The binder covers a largely helical surface of odorant-binding protein 4 from the bee Osmia, where hydrophobic side chains lie among charged ones and flanking loops. All structures and outcomes here are computed, and none rests on a binding measurement.

The target: MKYLLVISCLLLVTDVIRADEDIIKVLEEFVKPCAQENKIMPEELSKFNDNELEGEDRARFGCMKACMMKLTGVVVDNEIQEDKFREIMTKINDEDPDKITAKVEIAKACFEEVKENTDECELAYTFIRCIDLKTPA

The starting binder, a nanobody: QVQLQESGGGLVQPGGSLRLSCAASGDVFSILLIGWYRQSPGKQRELVATIIFGSIKLHVYSVKGRFTISRENAKNAWYLQMNSLKPEDTGVYYCHAFTWEEGSSWGQGTQVTVSS

Folding the sequences together gives this model.
């Protein structure tokens, strides 16, 4: 995701772009195209964080997640881009910096667990699931 | 088309509480994101809290722990419970919905004033 990182830098420098524009741009630039590409209807998006999907739903939502990971640039050449991941988490999660750092470490560990998988959709599904399950409530 | 109507604003002293309500009508099944934004005097409208994909709640840092967004499924309504209000929370609060087809839809806004 090169545009989200560029937009994040612009927000920090110019103060022109409102915070609400960040989440709306994420929906328009990443969520909508990746859902449409994978034939996921708006009413199905409540399944996005379901860690127990099977069959066709698992494949479709895994591919949607893979699409979003490619567009955001969080993973490039089978390597997690730690700085890009941190920037995205800082902008959309708006949490304590210590909690963001902990999530970055969880993401790095989770990516090492899944990176040997040659099925990019399954890799993305299990990667996001790993992060979700290891993140404290 | 989605139509939004806010209620619940008013004048309150610091430390007080308010509960904002938003009622949605029209094509409510296409809504991907619902939320609350606010606009303080002389500033641009900013996100306060949102529910994404019907279940993922996000609150901006400045209101986390004090404000709670919630949704009532059967009524196509969502709420913002605002506790421990501060003068800097003063502004016009807008309910918001985002859909594939229309993008953002906004209510008319409800004034919240926190003053002693």
């Amino acid at each position: 995701m090169k545009y989200l990182l560029v937009i994040s830098c612009l927000l920090l420098v110019t103060d022109v772009i409102r915070a609400d524009e960040d989440i709306i741009k994420v929906l328009e630039e990443f969520v909508k195209p990746c859902a449409q590409e994978n034939k996921i209807m708006p009413e199905e998006l409540s399944k996005f964080n379901d860690n127990e999907l099977e069959g066709e739903d698992r494949a479709r939502f895994g591919c949607m997640k893979a699409c979003m990971m490619k567009l955001t640039g969080v993973v490039v050449d089978n390597e997690i881009q730690e700085d890009k991941f941190r920037e995205i988490m800082t902008k959309i999660n708006d949490e304590d910096p210590d909690k963001i750092t902990a999530k970055v470490e969880i993401a790095k560990a989770c990516f090492e667990e899944v990176k040997e998988n040659t099925d990019e959709c399954e890799l993305a599904y299990t990667f996001i699931r790993c992060i979700d399950l290891k993140t404290p409530a | 088309q989605v139509q939004l109507q806010e209620s619940g604003g008013g004048l309150v002293q610091p430390g007080g509480s308010l509960r904002l309500s938003c009622a949605a009508s029209g094509d409510v099944f296409s809504i991907l994101l619902i939320g609350w934004y606010r606009q303080s005097p002389g500033k641009q409208r900013e996100l306060v809290a949102t529910i994404i994909f019907g279940s993922i709640k996000l609150h901006v840092y400045s209101v986390k722990g004090r404000f709670t967004i919630s949704r009532e499924n059967a009524k196509n309504a969502w709420y913002l419970q605002m506790n421990s209000l501060k003068p800097e929370d003063t502004g016009v609060y807008y309910c918001h919905a985002f859909t594939w087809e229309e993008g953002s839809s906004w209510g008319q806004g409800t004034q919240v004033t926190v003053s002693s």

Numbering runs sequentially along each chain, with no antibody scheme. At the start, the binder's Leu33, Phe53 and Phe98 surround the target's Leu27, while its Leu32 and Trp100 meet the target's Pro42 and Leu45.

## Phe98Leu

After Phe98Leu, the binder is predicted to hold the target about as tightly as the starting design, which stays in place. In CDR3, leucine keeps the ring's contacts with the target's Ile24 and Leu27 but misses Glu28. The pose shifts and the binder's Trp100 leaves the target's Val31. An aliphatic side chain seems adequate for the hydrophobic part of this site.

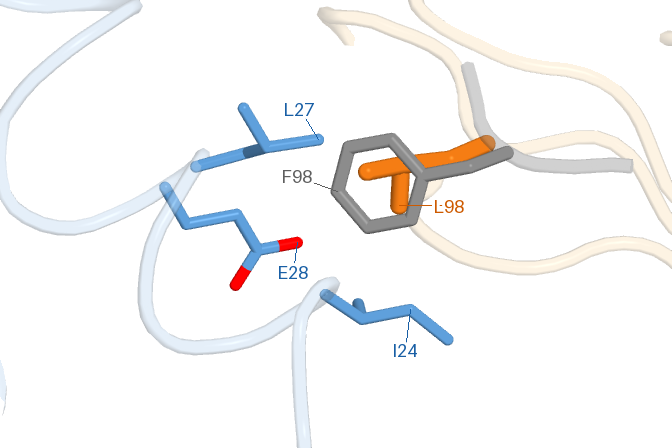
Phe98Leu beside Ile24, Leu27 and Glu28, with the old side chain gray, the new one orange and target residues blue. Throughout, dashed lines are the polar contacts of just the one model drawn; only those that persist from model to model count as bonds in the text.

## Phe98Tyr and Trp100Phe

The model says Phe98Tyr with Trp100Phe likely enhances binding, and both are carried forward. Tyr98 retains the packing of Phe98 and adds a hydrogen bond to the target's Glu28, a natural partner for a hydroxyl. Phe100 gives up tryptophan's contacts with the target's Val31 and Ala35 and its backbone hydrogen bond to Lys32, but still lies against Lys32, Pro42 and Leu45 and gains Leu27. The shifted framework also reaches the target's Val16 and Ala19. Neither mutation can be credited alone.

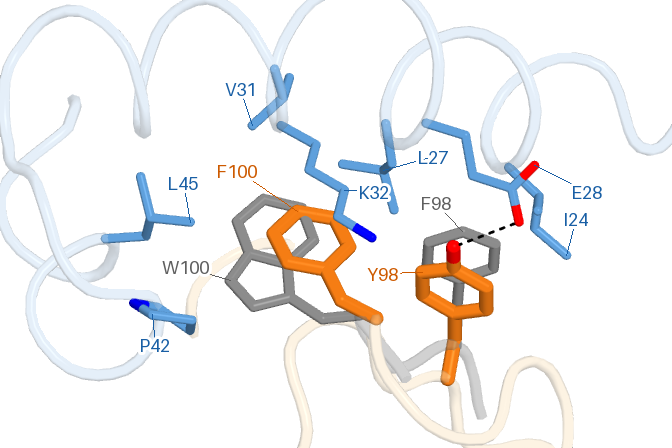
Trp100Phe and Phe98Tyr with target residues including Leu27, Glu28, Lys32 and Pro42.

## Phe53Glu, Tyr98Ser and Phe100Tyr

Combining Phe53Glu, Tyr98Ser and Phe100Tyr gives a large predicted loss in affinity. No reliable pose emerges. Phe53, in CDR2, had covered the target's Leu27, Val31, Leu45 and Phe48, so putting a charge there while removing the ring at 98 plausibly strips too much hydrophobic packing.

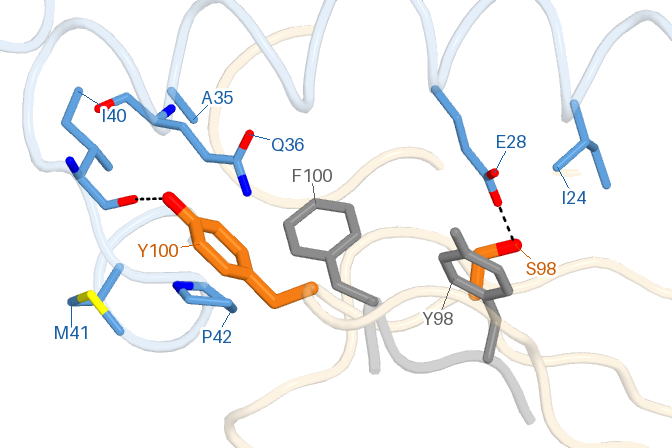
Phe100Tyr and Tyr98Ser with target residues including Ile24, Glu28 and Pro42.

## Ile52Val, Leu58Ile and Phe100Leu

Bearing Ile52Val, Leu58Ile and Phe100Leu, the binder is expected to bind less strongly than the best design so far. Val52 only grazes the target's Ile23, Ile58 leaves its Asp15 and Ile17, and Leu100 keeps only Lys32. The pose moves, trading framework contacts around the target's Val16 for a hydrogen bond to Asp20. These conservative changes together seem to thin the packing.

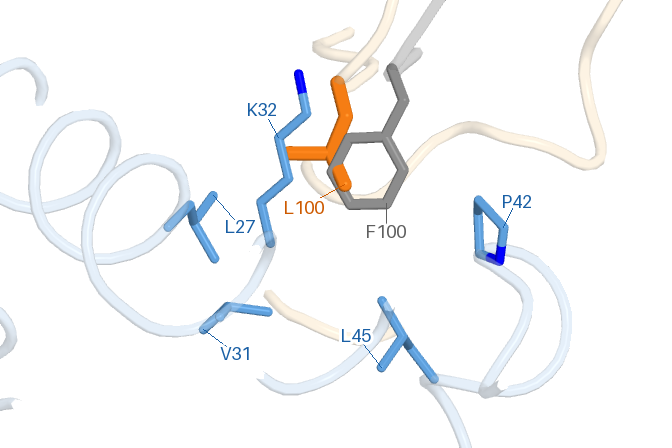
Phe100Leu with the target's Leu27, Val31, Lys32, Pro42 and Leu45.

## Leu33Phe and Leu58Phe

With Leu33Phe and Leu58Phe, the predicted interface is far worse than that of the best design so far. Leu33, in CDR1, sat against the target's Ile23 and Leu27, and Leu58 against its Asp15 and Ile17. Rings may fit these sites poorly, though the model offers no trustworthy pose to check.

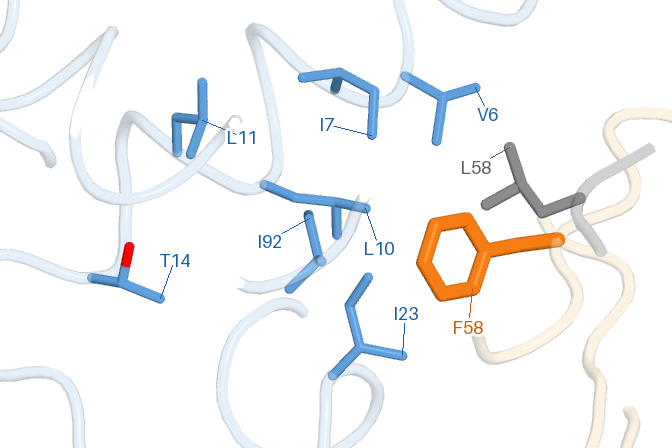
Leu58Phe with target residues including Leu11, Thr14, Ile23 and Ile92.

## Ile52Lys, Leu58Ala and Tyr98Leu

After Ile52Lys, Leu58Ala and Tyr98Leu, the binder is predicted to hold on far more loosely and cannot be placed with confidence. Lysine brings a charge to where Ile52 met the target's Ile23, and leucine cannot hydrogen-bond to its Glu28. Since leucine was tolerated at 98 earlier, the lysine is a reasonable but unproven suspect.

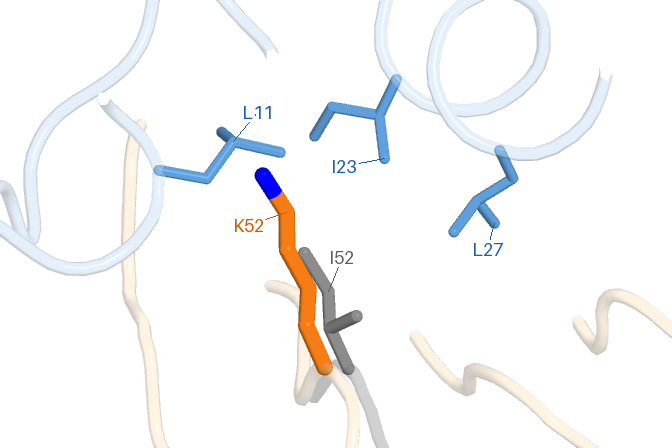
Ile52Lys, laid onto the earlier design's pose, with the target's Leu11, Ile23 and Leu27.

## Phe53Glu and Phe100Ala

According to the model, Phe53Glu with Phe100Ala likely diminishes binding. Glu53 hydrogen-bonds to the target's Asn49 and touches Leu45 and Ser46, but abandons Leu27, Val31 and Phe48. Ala100 merely brushes the target's Lys32. The new contacts of the shifted pose apparently cannot repay the loss of both rings.

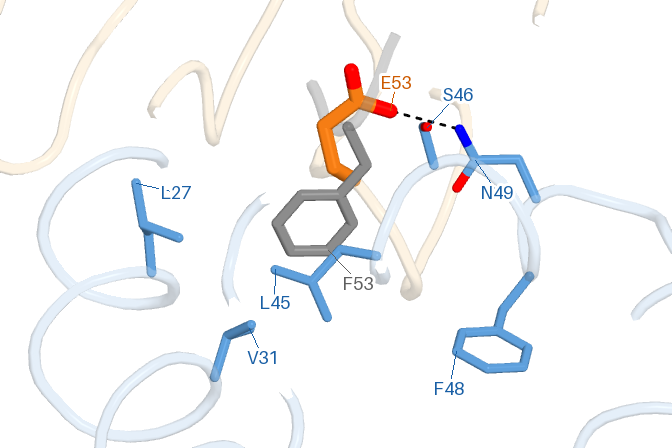
Phe53Glu with the target's Leu27, Val31, Leu45, Ser46, Phe48 and Asn49.

## Ser30Lys

Ser30Lys brings essentially no change in predicted affinity and is not kept. Neither side chain at this CDR1 position makes a lasting target contact, so the added charge presumably faces solvent.

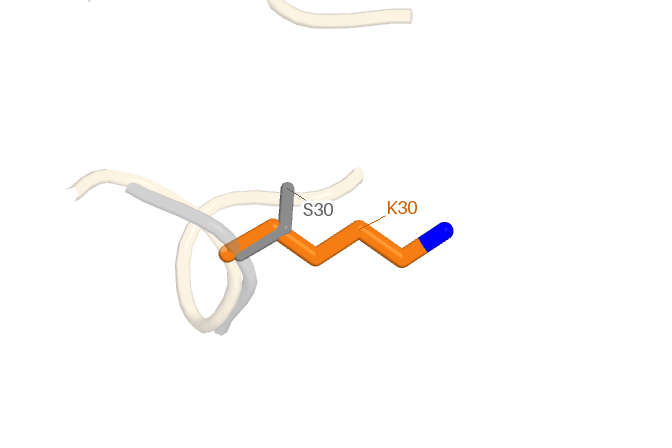
Ser30Lys, with no target residue close enough to draw.

## Leu32Phe, Phe53Arg and Leu58Tyr

Carrying Leu32Phe, Phe53Arg and Leu58Tyr, the binder is expected to bind much less strongly, and no dependable pose appears. The binder's Leu32 and Phe53 both rested on the target's Leu45. Extra bulk and a charge on that hydrophobic patch could explain the result, as could the ring at 58.

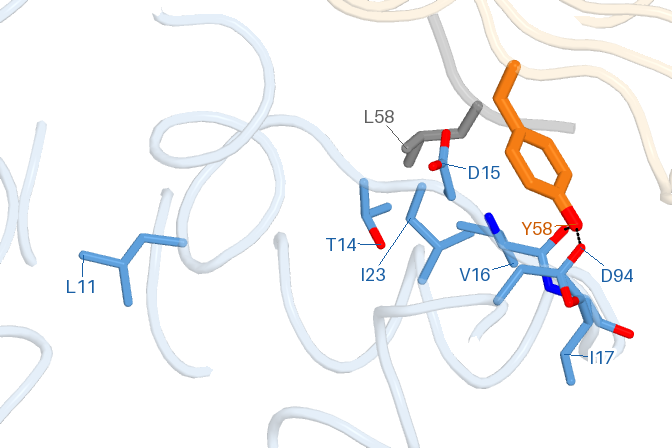
Leu58Tyr with target residues including Asp15, Val16, Ile17 and Ile23.

## Phe29Ser, Leu32Asn and Leu33Ile

With Phe29Ser, Leu32Asn and Leu33Ile, the modelled interface is worse than that of the best design so far. Ser29 skims the target's Glu43, where phenylalanine had no steady partner. Asn32 exchanges packing on the target's Pro42 and Leu45 for a hydrogen bond to the Pro42 backbone, and Ile33 keeps Leu27 but loses Ile23. The pose shifts away from the loop around the target's Val16.

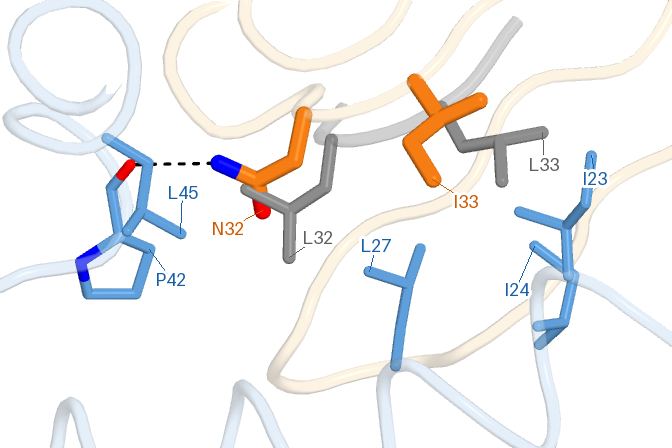
Leu33Ile and Leu32Asn with the target's Ile23, Ile24, Leu27, Pro42 and Leu45.

## Leu33His, Leu58Val and Ser104Phe

After Leu33His, Leu58Val and Ser104Phe, the predicted grip is far looser, with no credible pose. Histidine puts a polar ring where leucine met the target's Ile23 and Leu27, valine shortens position 58, and phenylalanine adds bulk in CDR3 near the target's Ile24. Their separate effects are unknown.

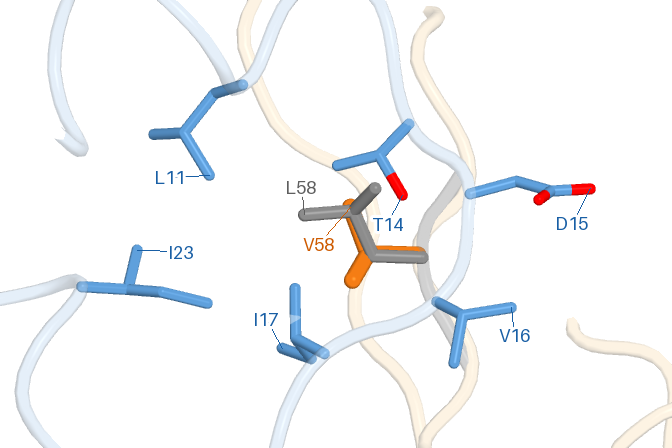
Leu58Val, laid onto the earlier design's pose, with target residues including Asp15, Ile17 and Ile23.

## Ser55Met

The model suggests that Ser55Met diminishes binding. This CDR2 serine hardly touched the target's Ser46, whereas methionine lies against Asn49. The pose shifts, however, and contacts with the target's Val16, Ile17 and Ala19 disappear. One local gain seems to cost packing elsewhere.

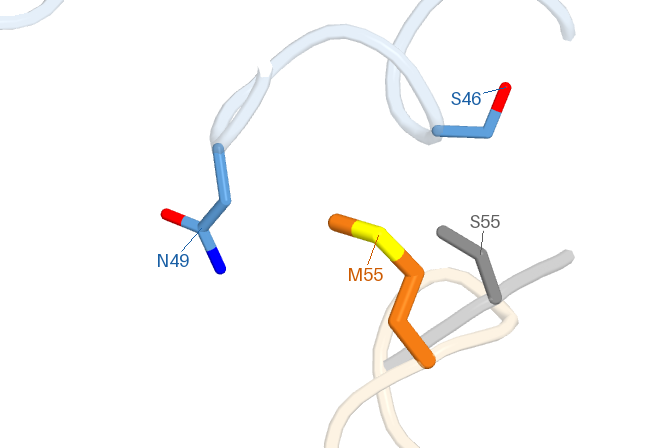
Ser55Met with the target's Ser46 and Asn49.

## Leu32Asn and Leu33Ile

The variant with Leu32Asn and Leu33Ile shows a predicted loss in affinity, so this pair is unfavorable even without Phe29Ser. Asn32 touches the target's Pro42 and bonds to its backbone but misses Leu45, and Ile33 again misses Ile23. The hydrogen bond seems a poor substitute for that hydrophobic contact.

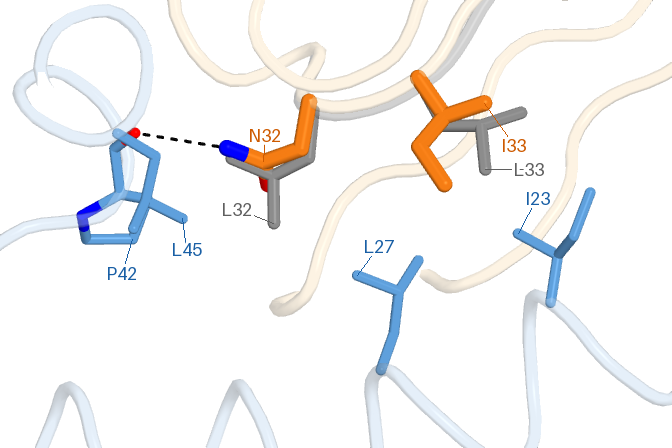
Leu33Ile and Leu32Asn with the target's Ile23, Leu27, Pro42 and Leu45.

## Leu32Val

Bearing Leu32Val, the binder is predicted to bind more strongly, and it becomes the best design so far. Valine meets the same target residues as leucine, Pro42 and Leu45, so the contacts do not explain the gain. A compact hydrophobic side chain may simply fit more comfortably.

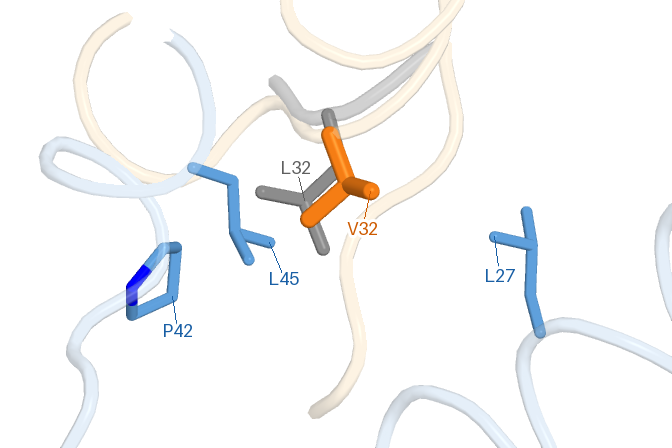
Leu32Val with the target's Leu27, Pro42 and Leu45.

## Glu101Asp

With Glu101Asp, the computed interface is about equal to that of the best design so far, which is retained. This CDR3 glutamate only grazed the target's Lys32 and Gln36, and the shorter aspartate grazes Lys32 alone. Little seems at stake here.

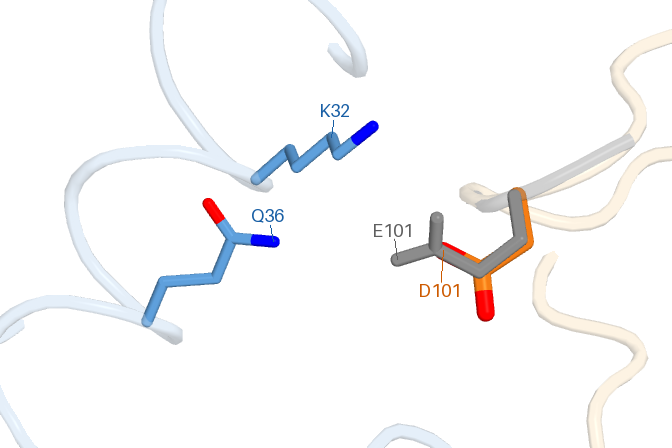
Glu101Asp with the target's Lys32 and Gln36.

## Leu58Met

After Leu58Met, the binder is expected to hold on about as tightly as the best design so far, and the mutation is not adopted. In the Val32 background, Leu58 only brushes the target's Ile23. Flexible methionine reaches its Ile17, to no evident benefit.

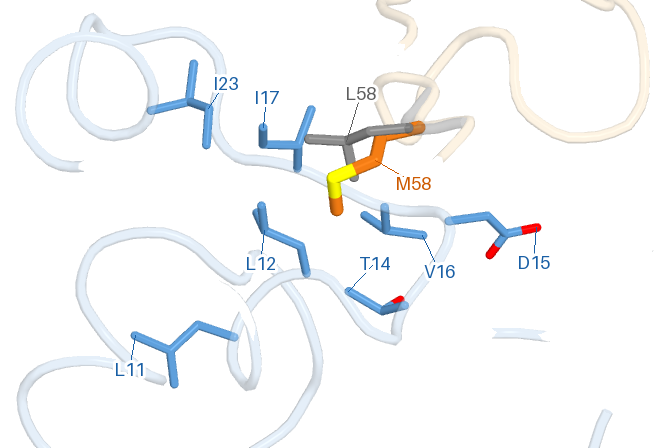
Leu58Met with target residues including Asp15, Val16, Ile17 and Ile23.

## Leu58Gly, Glu101Asp and Ser104Asn

By the model's account, Leu58Gly, Glu101Asp and Ser104Asn together likely enhance binding, and all are kept. Gly58 and Asp101 have no steady target contacts, and Asn104 skims the target's Ile24 as serine did. The difference lies in the pose. The binder's Val32 gains the target's Leu27, its Ile52 makes a backbone hydrogen bond to Asn49 in place of Ile56's packing there, and its Phe53 trades Val31 and Phe48 for Ser46. Glycine may let CDR2 resettle, but no variant isolates it.

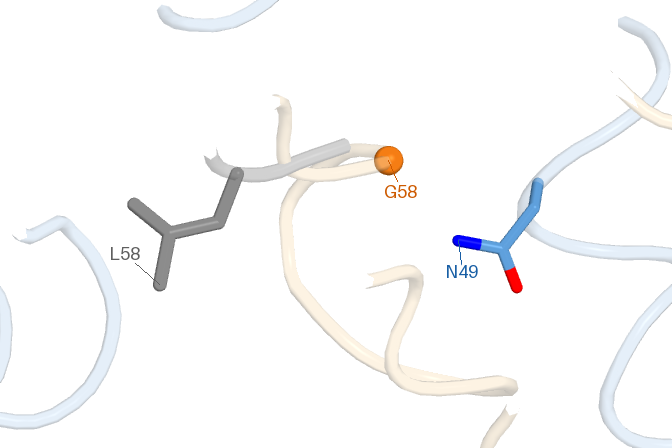
Leu58Gly near the target's Asn49, with the old binder laid onto the new pose.

## What the target wants

This last variant is the best overall, with a confidently modelled interface and predicted binding far stronger than at the start. It carries Leu32Val, Leu58Gly, Phe98Tyr, Trp100Phe, Glu101Asp and Ser104Asn.

Its sequence: QVQLQESGGGLVQPGGSLRLSCAASGDVFSIVLIGWYRQSPGKQRELVATIIFGSIKGHVYSVKGRFTISRENAKNAWYLQMNSLKPEDTGVYYCHAYTFDEGNSWGQGTQVTVSS

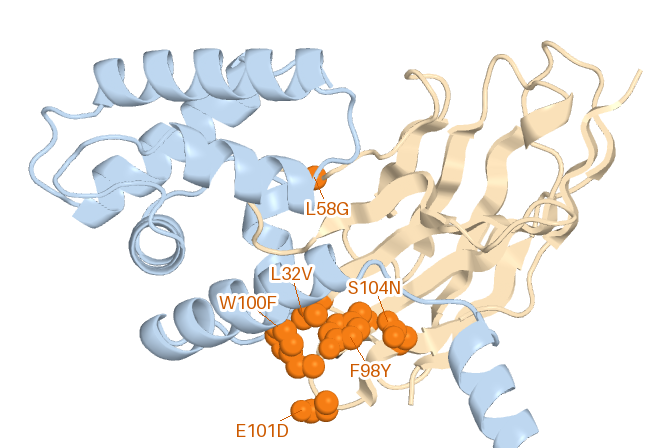
The whole final complex, target pale blue and binder pale orange, with side chains that differ from the start as orange spheres.

The predictions favor hydrophobic cover over the target's Ile23, Ile24, Leu27, Pro42 and Leu45. On the binder, that means compact valine at 32, leucine at 33, isoleucine at 52 and phenylalanine at 53 and 100. Tyrosine suits 98, where it both packs and hydrogen-bonds to the target's Glu28.

Around this core, the binder's Ile52 and Gly54 make backbone hydrogen bonds near the target's Asn49, its Ile56 rests on the target's Met89 and Ile128, and its Arg71 forms a salt bridge with the target's Asp50. Binder position 58 needs no side chain in the final pose, and 30 and 101 tolerate the changes tried.

The predictions disfavor methionine at 55. They also disfavor variants with charges at 52 or 53, polar residues at 32 or 33, rings at 32, 33 or 58, or smaller side chains than phenylalanine at 100, although these warnings all come from combined mutations.